User: A lone lysine sits among the many aspartates and glutamates of this site on a DUF2750 domain-containing protein from Cronobacter dublinensis. The binder is a nanobody.

Target: MNISNQEIDVMFKKNAKERYIYFVKKIADWECVWALGDDSGYITTEDDDGKLSLPLWPAKEYAQKCAINEWKNLAVKEISLDELLDDFLPTLIEDDVDVVAF

Starting nanobody: EVQLVESGGGLVQAGGSLRLFCAASGFTVSTSSMAWLRQAPGKRREWVALINRGGSTKYADSVKDRFTISRDNAKNTVSLQMNSLKPEDTAIYFCARGTRRFYSLWGQGTQVTVSS

Predicted complex (target, then binder):
């Protein structure tokens, strides 16, 4: 199921709260999220304090738009809602890694 | 530029010890989560050890009680002390900024070979 380029462009221009609401609604509907990574794991960002954040996207097309520059060779990876809740969230909490929508 | 460079790999007899080093540039290891991973021939890269931002450590079951991760903030390095080495520990060892499978930066790796 494809998201149009127009919807993608509109959503990337929304503020953080609007993107979060859209994200939650989409993952409830589609029961999956998307990330970037390779065979070794998933890419994160690090802030100035050393805190890691795992970016998650509500659809494949959004993640593909972000696979640029240093991330251009990363794969778009699907994570089911069950995997997110049962595997990823417990691990992220234990490792003190944040989640960022979009 | 942000970079990780591993060193200290080599050939060692089973039962022996080896210490790996990871030099960081462009950021400070004292406030980052740092990890060691390894990739044996024909295998996927697997997590070995983690030291979190608060200094707590965690290890894969296969290396627990034999390997020790530590960091030297003055030298901006992370190290992995590997004791009681076995042939199955043979792998390329990688330093990473991140945790078990959530990473932001990789080194190029250093080869460790354990002969029987």
């Amino acid at each position: 199921m494809n998201i149009s380029n127009q919807e993608i462009d509109v959503m990337f221009k929304k503020n953080a709260k609007e993107r979060y609401i859209y994200f939650v609604k989409k993952i409830a509907d589609w029961e999956c999220v998307w990330a970037l990574g390779d065979d070794s794991g998933y890419i994160t960002t690090e802030d100035d304090d050393g805190k890691l954040s795992l970016p998650l996207w509500p659809a494949k097309e959004y993640a593909q738009k972000c696979a640029i520059n240093e991330w251009k060779n990363l794969a778009v990876k699907e994570i089911s809602l069950d995997e997110l809740l049962d595997d990823f969230l417990p691990t992220l909490i234990e490792d003190d890694v944040d989640v960022v929508a979009f | 530029e942000v970079q990780l460079v591993e060193s200290g790999g080599g050939l060692v007899q089973a039962g022996g010890s080896l210490r790996l080093f990871c030099a960081a540039s462009g950021f400070t290891v004292s406030t980052s989560s740092m990890a060691w991973l390894r990739q044996a021939p024909g295998k996927r890269r697997e997590w070995v050890a983690l030291i979190n931002r608060g200094g707590s450590t965690k290890y894969a079951d296969s290396v627990k009680d034999r390997f020790t991760i530590s960091r030297d903030n003055a030298k901006n390095t992370v190290s992995l002390q590997m004791n009681s080495l076995k042939p199955e520990d043979t792998a390329i060892y990688f330093c990473a900024r991140g945790t078990r499978r959530f990473y932001s930066l990789w080194g190029q790796g250093t080869q460790v070979t354990v002969s029987s």

Advisor: Every structure and effect here is computed, and none has been confirmed by experiment. Numbering runs sequentially along each chain, with no antibody scheme. Each mutant is compared with the parent, the best design so far.

User: The binder's Arg97, in CDR3, lies against target Glu46 and forms a salt bridge with it. Does R97K make this binder stickier?

Advisor: No, it is predicted to be less sticky. Lysine keeps both contacts, but binder Ser32 loses its hydrogen bond to Glu46. Arginine's broader head may hold that glutamate where both can reach it.

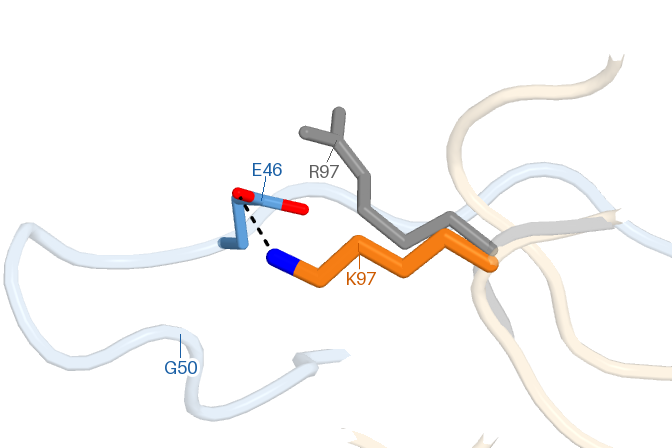
R97K beside target Glu46 and Gly50, with the old side chain gray, the new one orange and target residues blue. Each close-up shows one of several predicted models, with close polar atoms joined by dashes; the text goes by what most predictions agree on, which may be fewer bonds.

User: Binder Ser33 has no steady contact, while Arg53 touches target Gly50 and the like-charged Lys51 and pairs with Asp96. Does S33N+R53Q improve recognition?

Advisor: No, predicted recognition worsens. Asn33 grazes target Gly50 and Leu52, and Gln53 hydrogen-bonds to the backbone of Asp49 and Gly50. Losing the salt bridge may outweigh relieving the repulsion, though neither change is isolated.

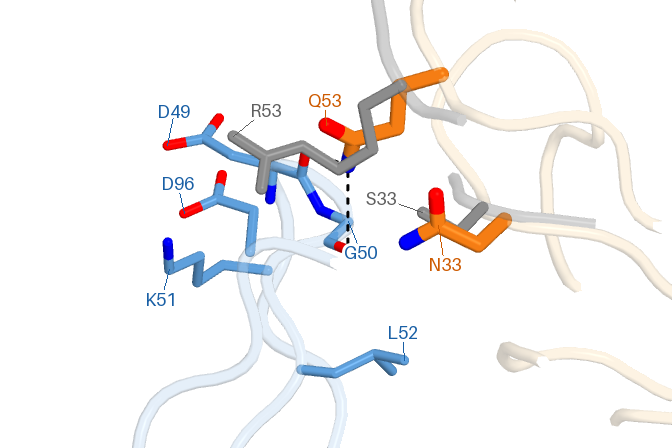
S33N+R53Q near target Gly50, Lys51 and Asp96.

User: Binder Phe27, in CDR1, makes no lasting contact. Is the F27R mutant going to bind worse?

Advisor: No, about equally in the prediction, so the parent stays. Arg27 forms salt bridges with target Glu46 and Asp48, while binder Arg97 stops packing against Glu46. The cost of stripping water from these charges may cancel the gain.

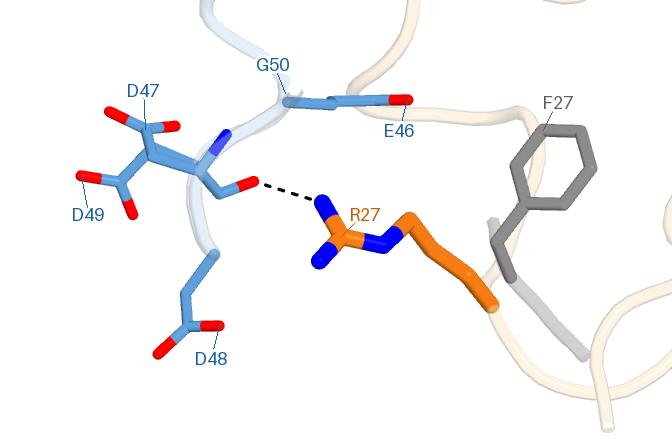
F27R near target Glu46, Asp47 and Asp48.

User: Binder Gly98, in CDR3, just brushes target Leu52. Could G98F weaken the interaction?

Advisor: Yes, it is expected to weaken it greatly. No reliable bound arrangement emerges, perhaps because there is no room for a ring.

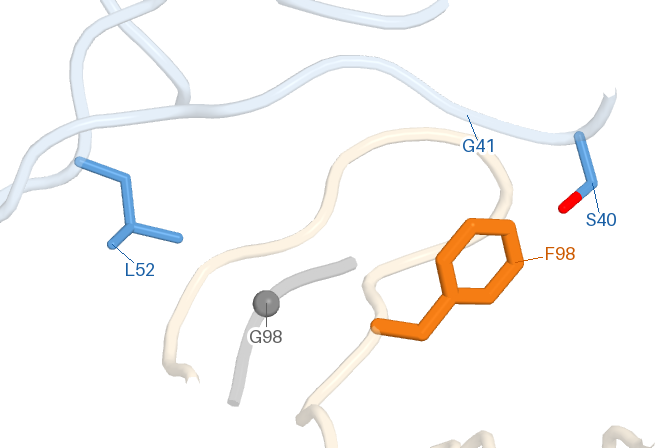
G98F near target Ser40, Gly41 and Leu52.

User: Binder Arg100 forms salt bridges with the target's helical Glu94 and Asp95. Determine whether binding rises after R100E.

Advisor: Yes, predicted binding rises, and this mutant becomes the parent. Glu100 only skims target Ser40 and Asp95, while binder Arg101 trades packing against target Phe88 for a hydrogen bond to Thr91. The loop may settle differently, but these contacts do not explain why giving up two salt bridges helps.

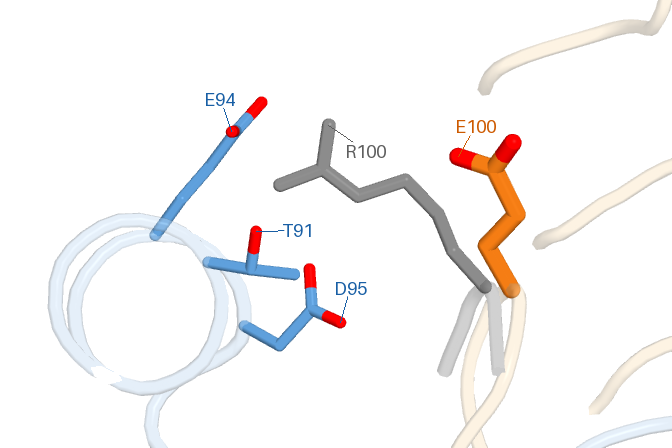
R100E near target Thr91, Glu94 and Asp95.

User: Binder Phe102, in CDR3, nestles among target Tyr42, Thr44, Leu54, Phe88, Thr91 and Leu92. How does F102I look for binding?

Advisor: Very poor; modelled binding deteriorates sharply, with no dependable placement on the target. Isoleucine is hydrophobic too, but its short, branched shape probably cannot fill this pocket between strands and helix.

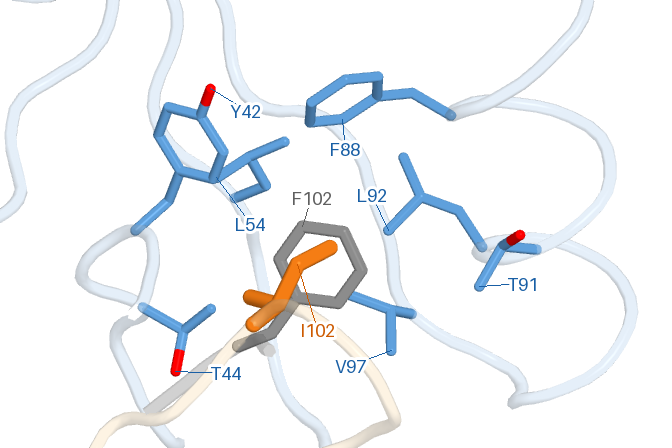
F102I among target Tyr42, Leu54, Phe88 and Leu92.

User: Binder Phe27 has no steady partner, and Thr31 grazes target Asp49 and Gly50. Does F27R+T31K make the binder stickier?

Advisor: Yes, it is predicted to be stickier, and both changes join R100E in the parent. Arg27 forms salt bridges with target Glu46 and Asp48, and Lys31 with Asp49, so positive charges now face this acidic stretch. Since F27R alone is neutral in the starting design, the gain plausibly comes from Lys31 or the combination.

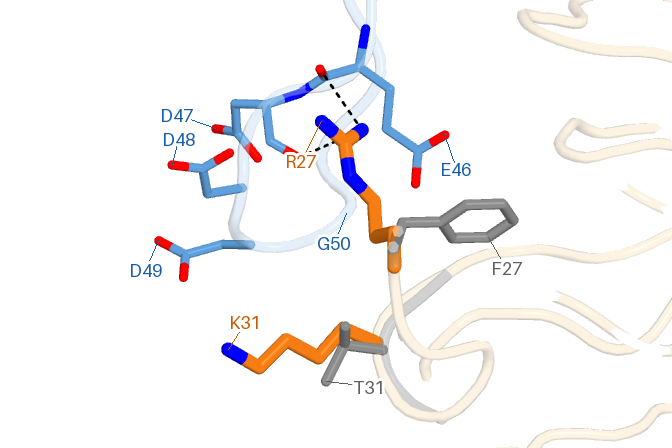
F27R+T31K near target Glu46, Asp48 and Asp49.

User: Binder Gly98 still lightly touches target Leu52. Does G98Y confer improved recognition?

Advisor: No, computed recognition worsens greatly. Tyr98 hydrogen-bonds to the backbone of target Ser40, but binder Lys31 and Ser32 lose their holds on target Asp49 and Glu46. The added bulk seems to shift the binder, pulling CDR1 away.

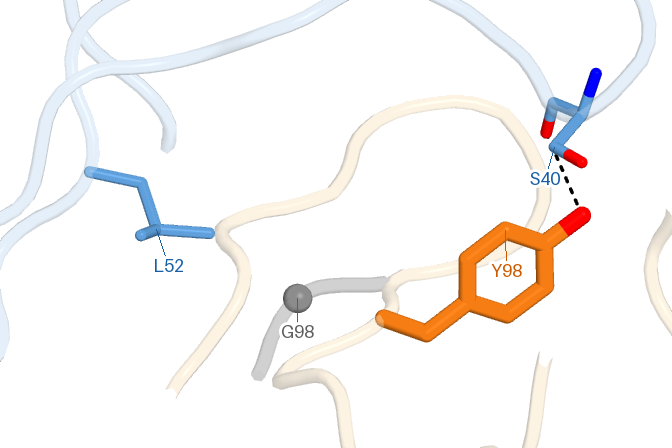
G98Y near target Ser40 and Leu52.

User: Binder Arg101 pairs backbone to backbone with target Tyr42, forms a salt bridge with Asp87 and hydrogen-bonds to Thr91. Is R101N going to bind worse?

Advisor: Yes, it is predicted to bind worse. Only the backbone bond survives. Asparagine is uncharged and probably too short to reach the helix.

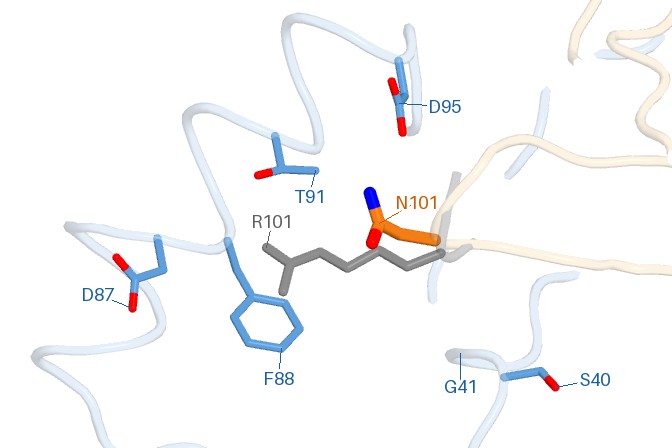
R101N near target Asp87, Phe88 and Thr91.

User: Binder Phe102 now contacts target Tyr42, Leu54, Phe88, Thr91, Leu92 and Val97. Could F102Y weaken the interaction?

Advisor: Unlikely; predicted strength stays similar, and the parent keeps phenylalanine. Tyrosine retains those contacts, touches target Asp95 and hydrogen-bonds to Thr91. The ring appears to do the work, with the hydroxyl merely tolerated.

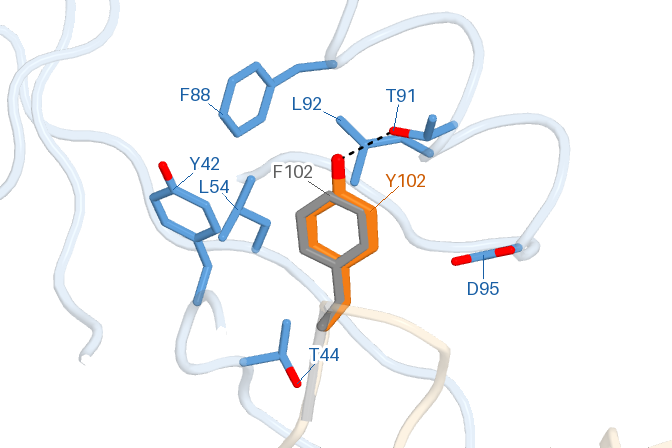
F102Y among target Tyr42, Phe88, Thr91 and Asp95.

User: Binder Lys31 pairs with target Asp49, and binder Glu100 skims target Ser40 and Asp95. Determine whether binding rises after K31S+E100R.

Advisor: No, predicted binding falls steeply. Arg100 regains its bridges to target Glu94 and Asp95, but Ser31 only brushes Asp49 and its neighbours, and binder Ser32 loses its hydrogen bond. Both changes remove residues from improved mutants, so both may contribute.

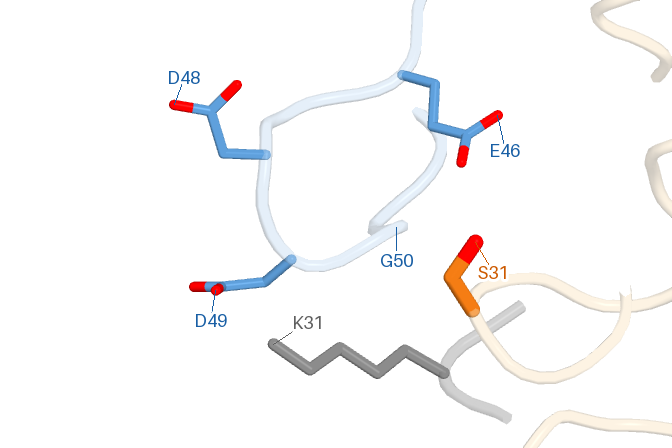
K31S near target Glu46, Asp49 and Gly50.

User: Binder Ser32, in CDR1, hydrogen-bonds to target Glu46. How does S32F look?

Advisor: Poor; computed binding deteriorates. The ring rests on target Glu46 and Gly50 without that bond, and binder Lys31 and Arg53 lose contact with target Asp49 and Lys51, respectively. A large side chain probably crowds this turn of the target.

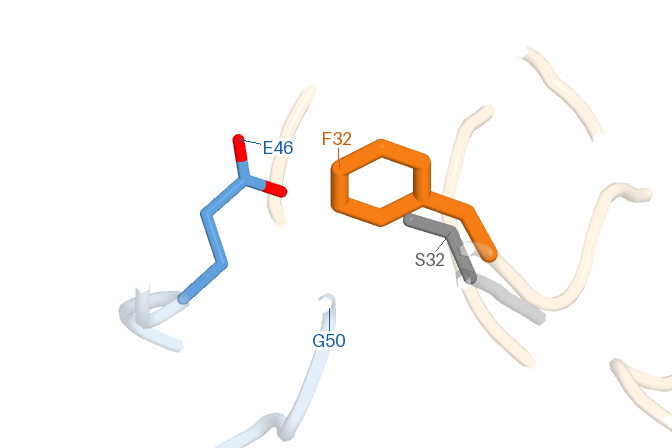
S32F beside target Glu46 and Gly50.

User: Tyrosine has a hydroxyl, like the binder serine that bonds to target Glu46. Does S32Y make the binder stickier?

Advisor: No, it is predicted to be far less sticky. Tyr32 also lies against target Glu46 and Gly50 without the hydrogen bond, and binder Lys31 again loses its salt bridge. Crowding is again plausible, though the contacts do not explain why tyrosine fares worse than phenylalanine.

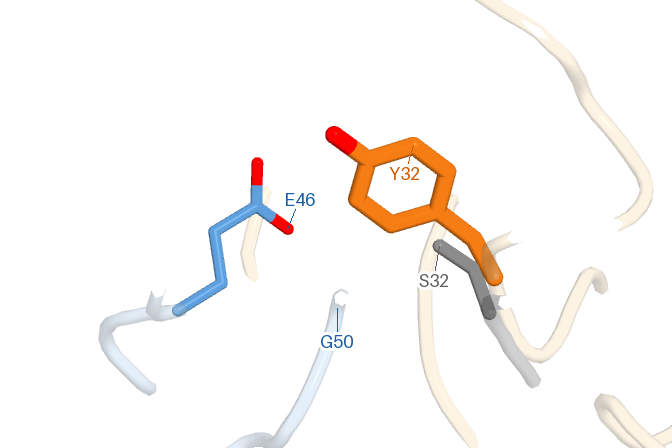
S32Y beside target Glu46 and Gly50.

User: Binder Phe102 occupies the pocket lined by target Tyr42, Leu54, Phe88 and Leu92. Does F102D improve recognition?

Advisor: No, modelled recognition worsens drastically. Asp102 touches only target Thr44, and binder Lys31, Thr99 and Ser104 lose polar contacts. A small, charged side chain presumably leaves the oily pocket empty and is costly to bury.

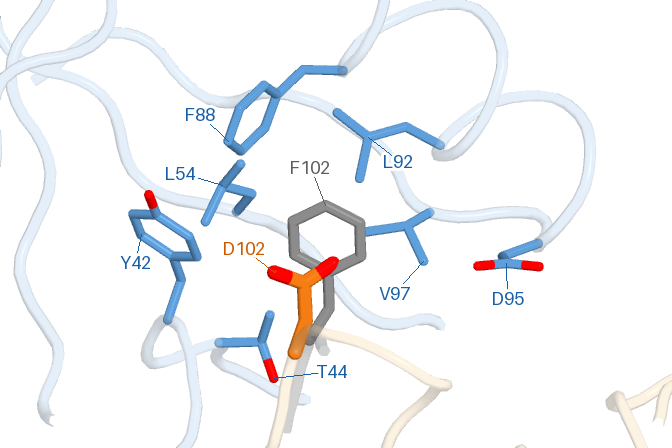
F102D near target Tyr42, Thr44, Leu54 and Phe88.

User: Binder Thr99, in CDR3, sits against target Asp95 and hydrogen-bonds to it. Is T99W going to bind worse?

Advisor: Yes, far worse in the prediction. Trp99 leans on target Thr91 and Asp95, but the hydrogen bond is gone, as is the one from binder Arg53 to the backbone of target Asp49. A compact hydroxyl group seems to suit this acidic helix end better than a bulky ring.

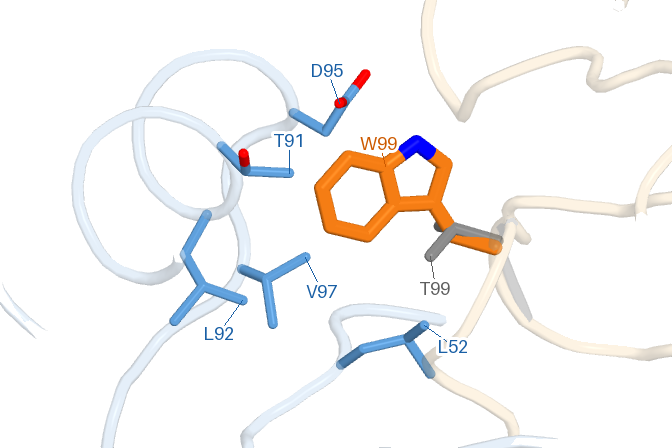
T99W near target Leu52, Thr91 and Asp95.

User: Binder Arg97 and Ser104 both hold target Glu46, by a salt bridge and a hydrogen bond. Could R97Y+S104H weaken the interaction?

Advisor: Yes, it is expected to weaken it severely. Tyr97 finds no steady partner, while His104 touches target Glu46 and bonds to the backbone of Thr44. Depriving that glutamate of two polar partners is a likely cause, but each change's share is unknown.

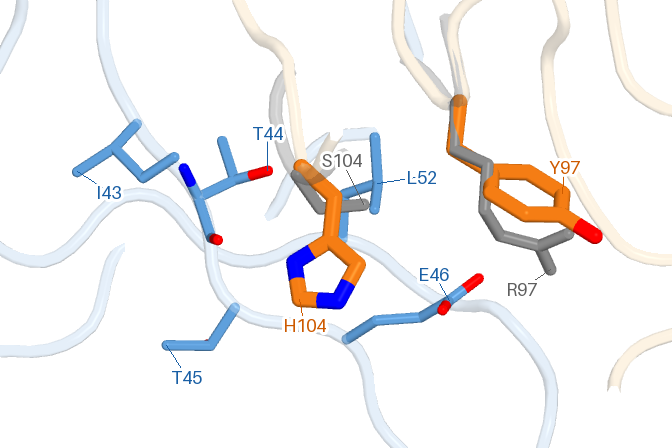
R97Y+S104H near target Thr44, Glu46 and Leu52.

User: Binder Gly98 grazes target Leu52, and binder Phe102 fills the pocket by target Phe88. Determine whether binding rises after G98L+F102L.

Advisor: No, predicted binding falls sharply, and no trustworthy complex emerges. Added bulk at 98 and loss of the ring at 102 each fare badly in other mutants, so either could be responsible.

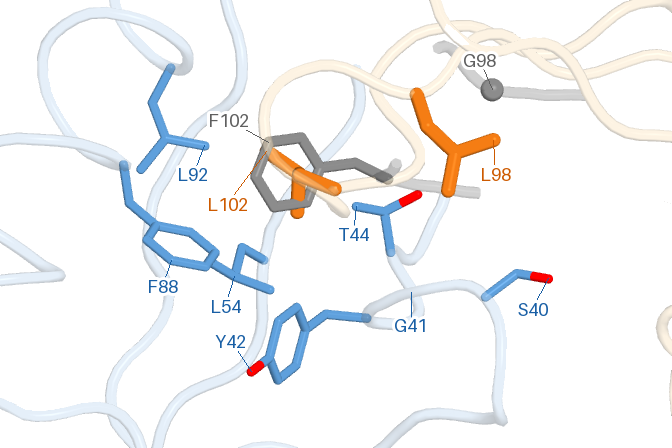
G98L+F102L near target Ser40, Tyr42, Leu54 and Phe88.

User: Binder Tyr103 touches target Ser40 and pairs its backbone with those of Tyr42 and Thr44. How does Y103H look?

Advisor: Promising: predicted binding improves, and this mutant becomes the parent. His103 keeps the same contacts. Elsewhere, binder Arg45 in the framework gains a salt bridge to target Asp38, and binder Arg53 eases off target Lys51. The smaller ring may let the framework settle closer.

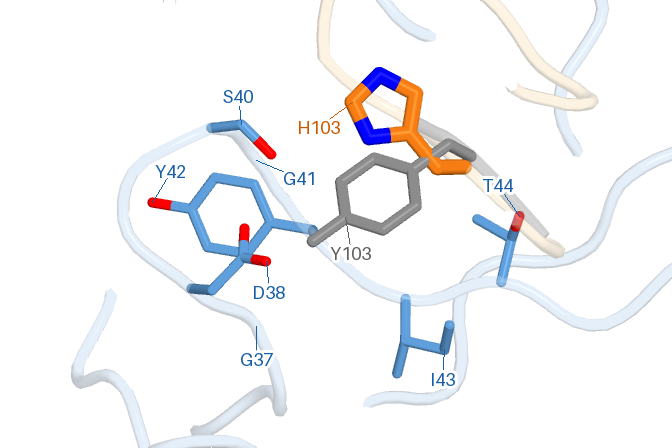
Y103H near target Asp38, Ser40, Tyr42 and Thr44.

User: Which design comes out best overall?

Advisor: The one carrying F27R+T31K+R100E+Y103H. It is predicted to bind far better than the start, with a confidently modelled interface.

Its sequence: EVQLVESGGGLVQAGGSLRLFCAASGRTVSKSSMAWLRQAPGKRREWVALINRGGSTKYADSVKDRFTISRDNAKNTVSLQMNSLKPEDTAIYFCARGTERFHSLWGQGTQVTVSS

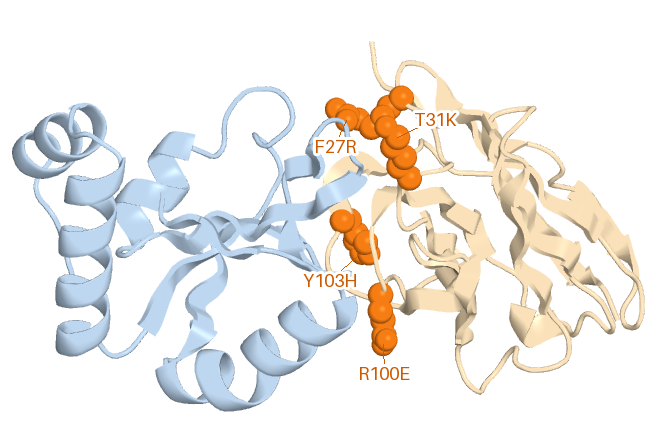
The final complex, with the target pale blue, the binder pale orange and side chains that differ from the start as orange spheres.

User: What does this target want from a binder?

Advisor: The predictions favor an aromatic anchor, phenylalanine or tyrosine, at binder position 102, in the pocket formed by target Tyr42, Leu54, Phe88 and Leu92. On either side, binder residues 101 and 103 pair their backbones with the target's strand edge. Arginine is preferred at 101, where it reaches target Asp87 and Thr91, and histidine does better than tyrosine at 103.

They also favor positive charge facing target Glu46, Asp48 and Asp49, supplied by binder Arg97, Arg27 and Lys31, with even lysine falling short at 97. Small hydroxyl side chains complete the network: binder Ser32 and Ser104 bond to target Glu46, and binder Thr99 to target Asp95.

The changes to avoid in the binder are bulky residues at 32, 98 and 99, and loss of the ring at 102. Extra positive charge is not automatically favored on this acidic surface, since glutamate at binder position 100 is predicted to outperform an arginine that forms salt bridges.